# Editing a minibinder against a Shinella DUF3572 protein

The target is a DUF3572 domain-containing protein from an unclassified Shinella.

Target sequence: MKSQKDTAAGQDADATAVAILGWLAGEPELLSRFLALTGVSPAEVRSAVNDPGFLAGLLDFLMSHEPTLIAFSEATGIAPEAVVNAHSILSGPFGGGDV

Starting binder: SEFSEEEKRELEEIFNEIYEIFSKIKSKRLRRILRYAKNNNSFGIKLYFVGFFLHFFGEDVDDEKLERVLKKYRRFLKKARQ

Predicted structure:
């Protein structure tokens, strides 16, 4: 859709969220915990990533536990501020839905 | 994330193999993000994009090439994290 998600900031927010999932793929206990909170099975992740609400929830999961957020940041080089910004973008009036 | 020039070159090759395998994925969102990562992203993002596709989409592809990429990726991770 031609919306905020088509901007450089929106694409960077999406990329940040997907990078978190890629990182969680190597953190099976954390991944399992996140998926249990959402009720999403591992097989459903493939379709769930198209939902900005799922991605926003993923960012919130990291933001809710500072040691996890720091571990992600150290592994990827992505600053914690970028995670906060991505959450704001994906949770905003234009980023929260596919209209 | 700090990568040597050799590591950057190696990761770029691995990412490009993933890009070829998954460039026609049905999700418009993932195609846009994949193209974004190919053109102007950090190597940290590229690294974990490879992990994302291998883990969540790898079972949908019955391809010898995917198995070789997985081996390269695992070897890269072991080296880079020493």
């Amino acid at each position: 859709m031609k919306s905020q998600k088509d901007t450089a900031a929106g694409q960077d927010a999406d990329a940040t969220a997907v990078a978190i999932l890629g990182w969680l793929a190597g953190e099976p206990e954390l991944l399992s915990r996140f998926l249990a909170l959402t009720g999403v099975s591992p097989a459903e992740v493939r379709s769930a990533v198209n939902d900005p609400g799922f991605l926003a929830g993923l960012l919130d999961f990291l933001m809710s536990h500072e040691p996890t957020l720091i571990a992600f940041s150290e592994a990827t080089g992505i600053a914690p501020e970028a995670v906060v910004n991505a959450h704001s973008i994906l949770s905003g009036p234009f980023g929260g839905g596919d209209v | 994330s700090e990568f040597s020039e050799e590591e950057k070159r190696e990761l770029e090759e691995i990412f490009n193999e993933i890009y070829e395998i998954f460039s026609k994925i049905k999700s418009k969102r993932l195609r846009r993000i994949l193209r974004y990562a190919k053109n102007n992203n950090s190597f940290g993002i590229k690294l974990y994009f490879v992990g994302f596709f291998l883990h969540f989409f790898g079972e949908d592809v019955d391809d010898e090439k995917l198995e070789r990429v997985l081996k390269k990726y695992r070897r890269f991770l072991k080296k880079a994290r020493q």

None of these binders has been made or tested, so every structure and binding effect here is a prediction.

## Round 1: Asn41Asp + Phe52Trp

Q: Is it true that Asn41Asp + Phe52Trp would leave predicted binding unaffected, taking the starting binder as the reference?

A: No, it drops sharply. In the reference, binder Phe52 rests against the target's Val18, Leu21 and Val49, while loop residue Asn41 makes no lasting contact. The variant cannot be placed reliably on the target. Tryptophan may be too bulky for that hydrophobic patch, but the new charge could also be responsible.

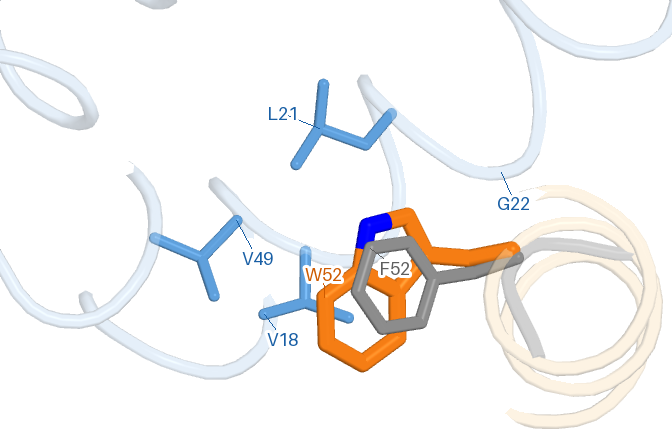
Phe52Trp, with the old side chain in gray, the new one in orange and target Val18, Leu21, Gly22 and Val49 in blue. Each close-up shows one of several predicted models, with close polar atoms joined by dashes; the text counts only contacts that most of the models share.

## Round 2: Arg29Ala

Q: Does Arg29Ala reduce the binder's predicted hold on the target?

A: Yes, the hold is reduced. Arg29, in the binder's second helix, forms a salt bridge with target Asp14 and leans on Asn50, though it also lies near the like-charged Lys5. Alanine only grazes Asn50, and binder Ser27 loses its hydrogen bond to that residue. The side chain is probably too short to engage this surface.

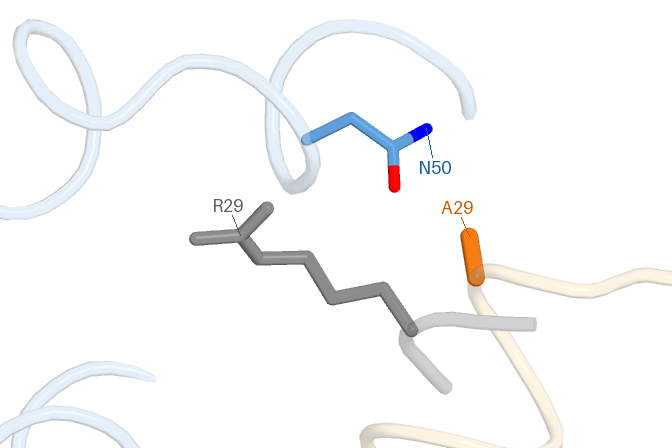
Arg29Ala near target Asn50, with the old binder laid onto the new pose.

## Round 3: Glu59Met

Q: Is predicted binding better after Glu59Met, or not?

A: Not better; about the same. Glu59, in the binder's third helix, has no steady partner, and methionine merely brushes target Arg46.

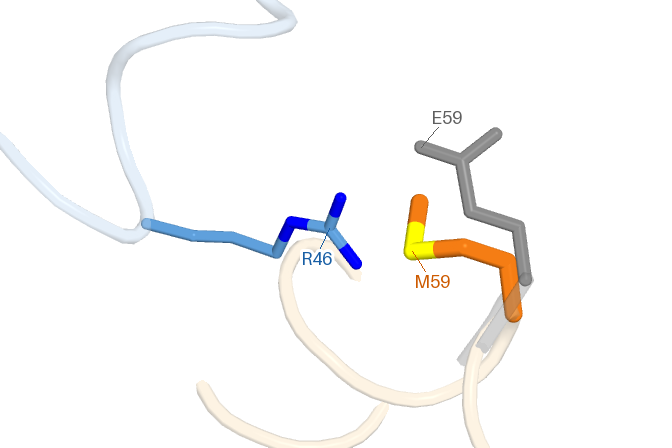
Glu59Met beside target Arg46.

## Round 4: His55Val

Q: Is this binder improved by His55Val?

A: It appears not; predicted binding worsens. Histidine and valine both sit against target Ala25 from the third helix, so the contacts do not explain the loss.

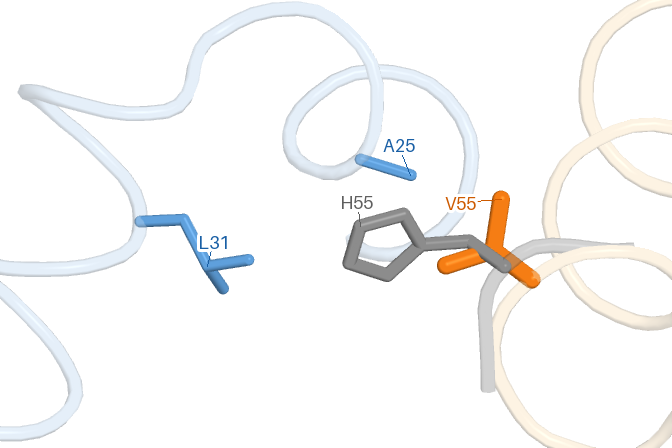
His55Val with target Ala25 and Leu31.

## Round 5: Tyr36Glu + Phe56Trp

Q: Is Tyr36Glu + Phe56Trp a predicted improvement or a regression over the reference?

A: A regression. Binder Tyr36 covers target Gln11, Asp12 and Ala15 and hydrogen-bonds to Asp12. Glutamate keeps only Gln11 and brings a negative charge near Asp14.

Binder Phe56 nestles among target Leu21, Leu31 and Val45, with a backbone hydrogen bond to Arg46. Tryptophan loses that bond and trades packing on Leu21 for a hydrogen bond to its backbone. Charge repulsion is a plausible cause, but either edit could contribute.

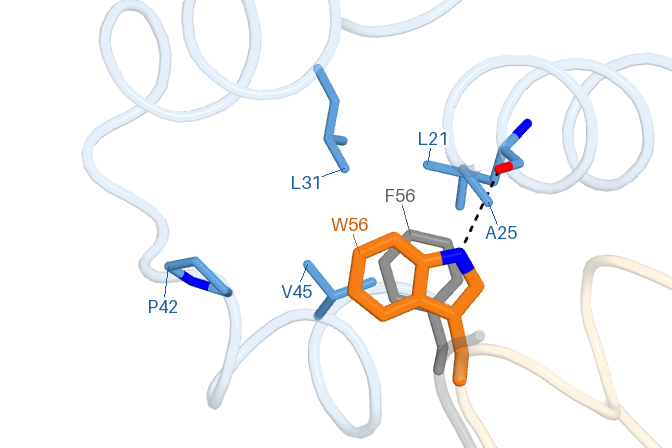
Phe56Trp among target Leu21, Ala25, Leu31, Pro42 and Val45.

## Round 6: Arg32Asn + Phe57Ile

Q: Would Arg32Asn + Phe57Ile leave predicted binding unaffected?

A: No, it drops. Binder Arg32 forms a salt bridge with target Asp6, whereas the short, neutral asparagine finds no partner. Isoleucine lies against target Arg46 as Phe57 does. The lost charge pair is the more visible suspect, though neither edit is tested alone.

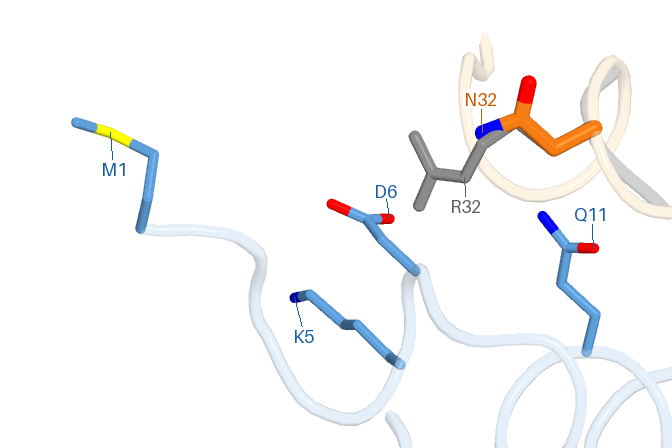
Arg32Asn with target Met1, Lys5, Asp6 and Gln11.

## Round 7: Arg29His

Q: Does Arg29His loosen the predicted hold on the target?

A: No, the hold is essentially unaffected. Histidine gives up the salt bridge to target Asp14 but packs against both Asp14 and Lys5. Set beside alanine, this suggests that reaching the surface matters more than carrying a charge.

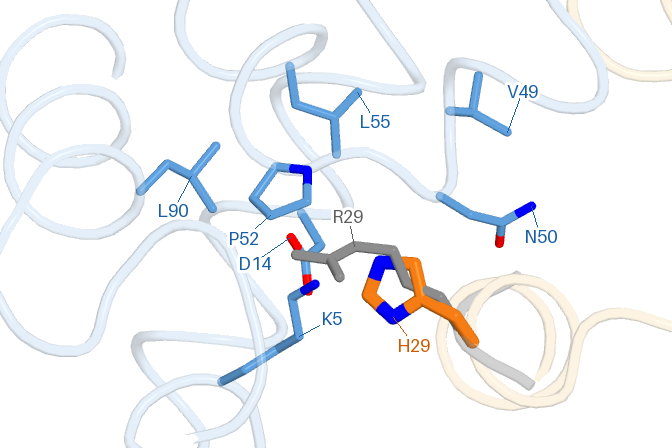
Arg29His near target Lys5, Asp14, Val49 and Asn50.

## Round 8: Tyr36Trp + Gly51Asn

Q: Is predicted binding better after Tyr36Trp + Gly51Asn, or not?

A: Better, yes, and this variant becomes the reference. Binder Trp36 lets go of target Gln11 but still covers Asp12 and Ala15 and hydrogen-bonds to Asp12. Like tyrosine, it combines a flat ring with a hydrogen-bond donor.

In the third helix, Gly51 hardly reaches target Gly22 and Ala25, while asparagine packs against Gly22 and hydrogen-bonds to its backbone. A target glycine leaves the backbone accessible, which may suit a small polar partner. The gain belongs to the pair of edits.

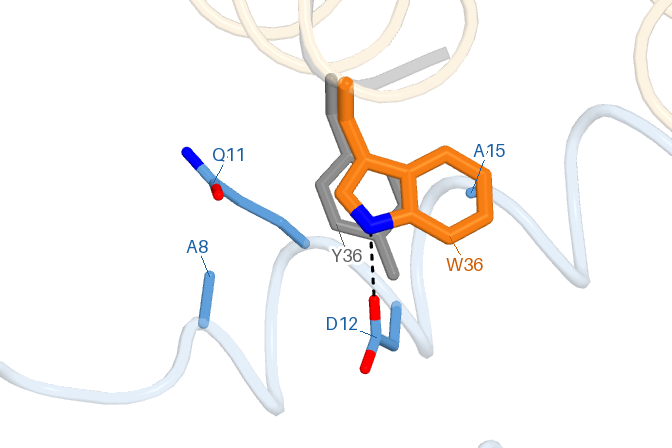
Tyr36Trp with target Ala8, Gln11, Asp12 and Ala15.

## Round 9: Phe52Leu

Q: Is this binder improved by Phe52Leu?

A: It appears not; predicted binding barely changes. Leucine keeps target Val18 and Leu21 and exchanges Val49 for Gly22, while binder Phe57 picks up Val49. The patch seems to accept a hydrophobic side chain without a ring.

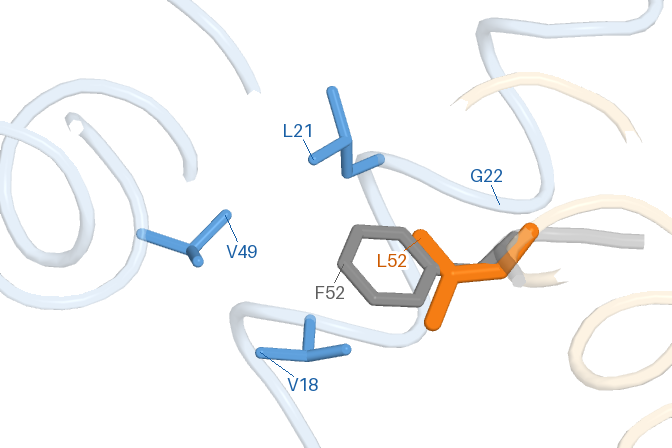
Phe52Leu against target Val18, Leu21, Gly22 and Val49.

## Round 10: Phe56Leu + Phe57Tyr

Q: In predicted binding, is Phe56Leu + Phe57Tyr an improvement or a regression?

A: A large regression. Binder Leu56 touches target Val45 and Arg46 and keeps the backbone hydrogen bond, but no longer reaches Leu21 or Leu31. Tyr57 only skims target Arg46 and Val49, where Phe57 rests firmly on Arg46. An underfilled hydrophobic pocket is a likely cause, although the two edits cannot be separated.

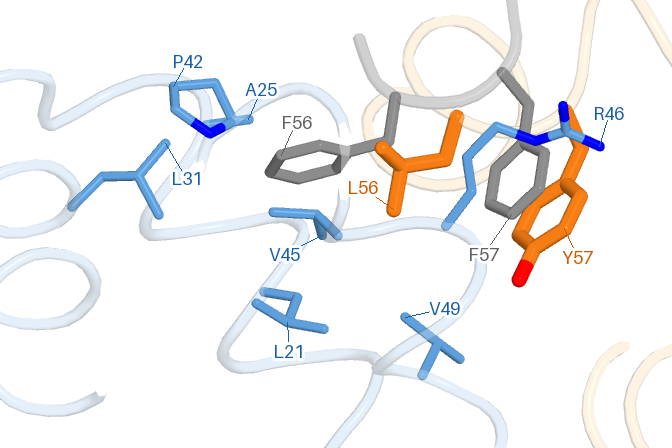
Phe56Leu + Phe57Tyr with target Leu21, Leu31, Val45, Arg46 and Val49.

## Round 11: Tyr48Val

Q: Is it true that Tyr48Val would leave predicted binding unaffected?

A: No, it rises, and this variant becomes the reference. From the third helix, Tyr48 lies across target Gly22, Trp23, Ala75 and Thr76. Valine gives up Ala75 and gains Ala19.

Nearby, binder Ile45 now meets target Thr76, and binder Ser42 hydrogen-bonds to the Thr76 backbone. Binder Arg29 also bonds to the backbone of target Val49, though some contacts elsewhere fade. The smaller side chain may let the helix seat more snugly.

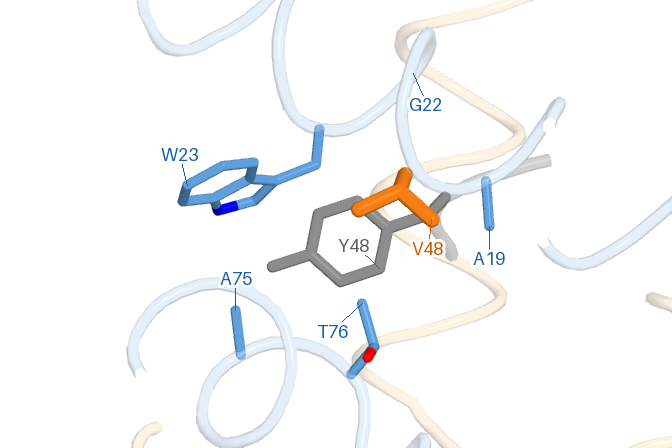
Tyr48Val with target Ala19, Gly22, Trp23, Ala75 and Thr76.

## Round 12: Phe49Tyr

Q: Does Phe49Tyr weaken the predicted hold?

A: No, the hold is about the same. Binder Phe49 covers target Ala15, Val18 and Ala19. Tyrosine keeps the latter two and hydrogen-bonds to the Ala15 backbone, apparently an even trade.

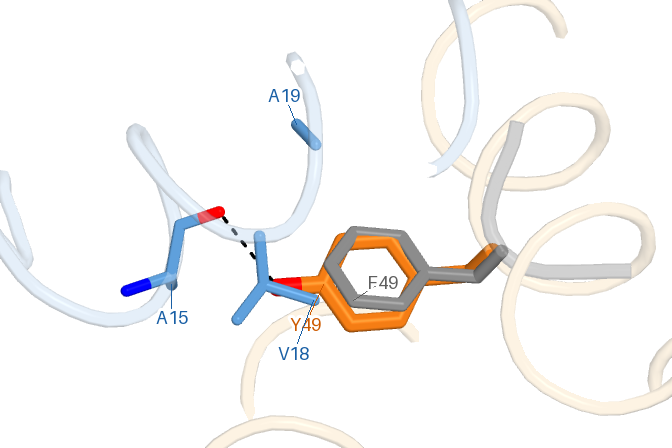
Phe49Tyr over target Ala15, Val18 and Ala19.

## Round 13: Ile45Leu

Q: Is predicted binding better after Ile45Leu, or not?

A: Not better; essentially unchanged. Both side chains reach target Thr76 and Ile78 from the third helix. They match in size and hydrophobicity, and their branching seems to matter little.

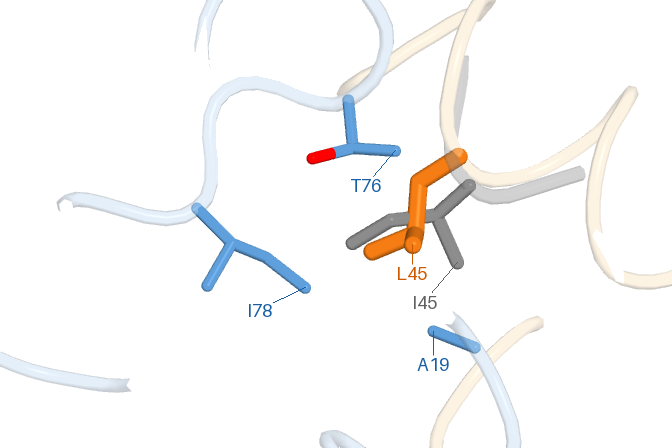
Ile45Leu near target Ala19, Thr76 and Ile78.

## Round 14: Arg29Met + Val48Tyr

Q: Is this binder improved by Arg29Met + Val48Tyr?

A: It appears not; predicted binding worsens. Binder Met29 packs against target Asp14 but loses arginine's salt bridge and its bond to the Val49 backbone. The restored Tyr48 swaps target Ala19 for Ala75, and binder Ser42 and Ile45 both lose target Thr76, undoing the local changes of round 11.

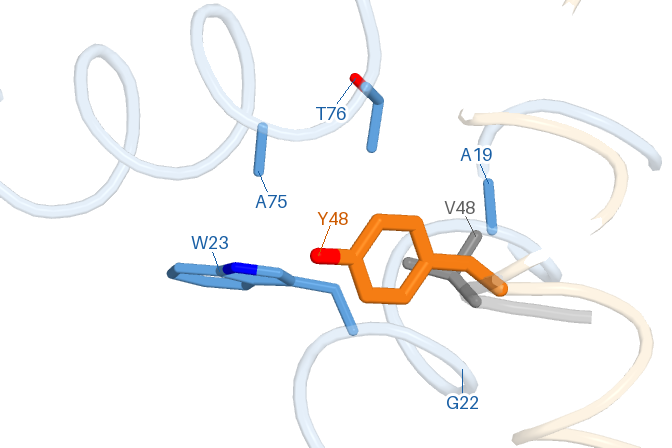
Val48Tyr with target Ala19, Gly22, Trp23, Ala75 and Thr76.

## Round 15: Arg29Met

Q: Is Arg29Met alone a predicted improvement or a regression over the reference?

A: Neither; it performs on par. Methionine again replaces arginine's polar interactions with packing on target Asp14, which seems to suffice. That points to Val48Tyr as the source of the loss in round 14.

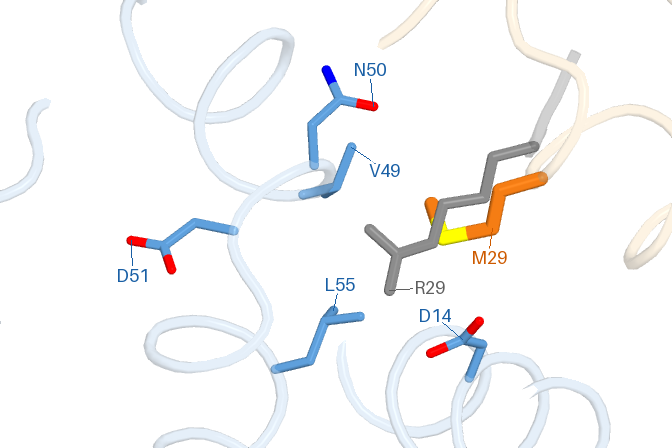
Arg29Met near target Asp14, Val49 and Asn50.

## Round 16: Leu77Val

Q: Would Leu77Val leave predicted binding unaffected?

A: Yes, essentially unaffected. This position is in the binder's fourth helix, and neither side chain engages the target.

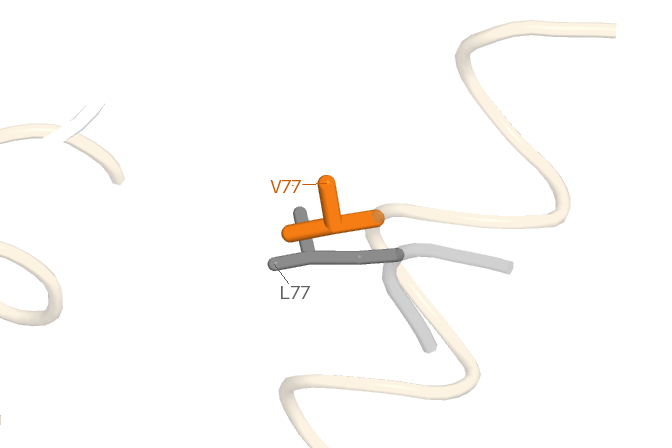
Leu77Val, with no target residue close enough to draw.

## Round 17: Phe49Tyr + His55Val

Q: Does Phe49Tyr + His55Val reduce the predicted hold?

A: No, it stays about level. Binder Tyr49 again bonds to the backbone of target Ala15, and Val55 keeps histidine's contact with target Ala25. The penalty from round 4 does not recur, so the effect of His55Val seems to depend on the surrounding sequence.

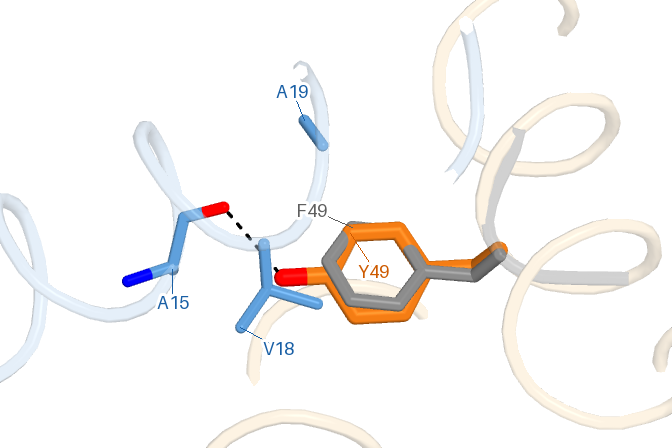
Phe49Tyr with target Ala15, Val18 and Ala19.

## Round 18: Arg9Lys

Q: Is predicted binding better after Arg9Lys, or not?

A: Not better; much the same. The edit preserves a positive charge in the binder's first helix, where neither residue makes steady contact with the target.

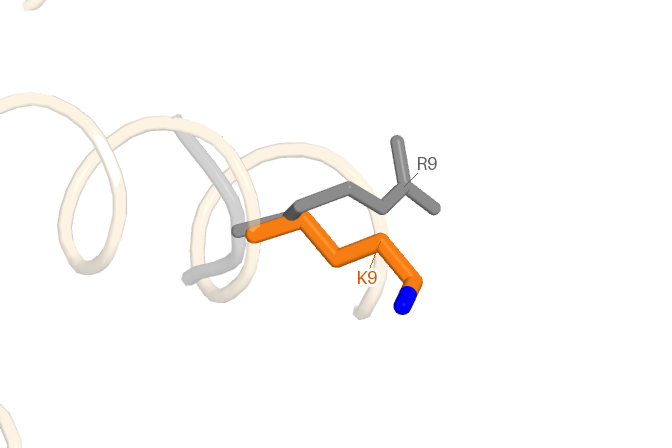
Arg9Lys, with no target residue near enough to show.

## What this target wants

The best design is the round 11 reference, carrying Tyr36Trp + Gly51Asn + Tyr48Val. It is predicted to bind far better than the starting binder, with a confidently modelled interface.

Final binder: SEFSEEEKRELEEIFNEIYEIFSKIKSKRLRRILRWAKNNNSFGIKLVFVNFFLHFFGEDVDDEKLERVLKKYRRFLKKARQ

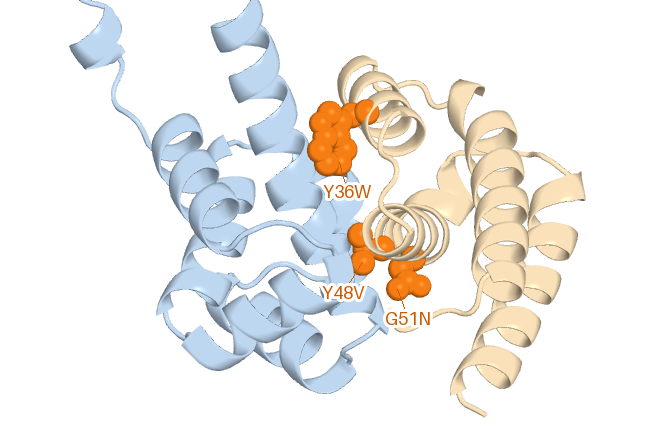
The final complex, with the target in pale blue, the binder in pale orange and the changed side chains as orange spheres.

The predictions favor a largely hydrophobic face on the binder's third helix. Position 48 does better with compact valine than with tyrosine against target Ala19, Gly22, Trp23 and Thr76. Position 45 takes isoleucine or leucine, 49 phenylalanine or tyrosine, and 52 phenylalanine or leucine. Binder Phe56 is best kept among target Leu21, Leu31 and Val45, as are Phe57 and Asp60 beside target Arg46. Histidine is the safer choice at 55.

On the second helix, the predictions favor side chains that reach the target's acidic stretch around Asp12 and Asp14: arginine, histidine or methionine at 29, arginine at 32, and a hydrogen-bonding aromatic at 36, with Ile33 packing alongside. Trp36 earns its place together with Asn51, although Asn51 is not among the final model's main contacts.

The clearest things to avoid are alanine at binder position 29 and a return to tyrosine at 48. Tryptophan at 52, glutamate at 36, asparagine at 32 and replacements for Phe56 or Phe57 also call for caution, though each appears only within a pair of edits predicted to weaken binding.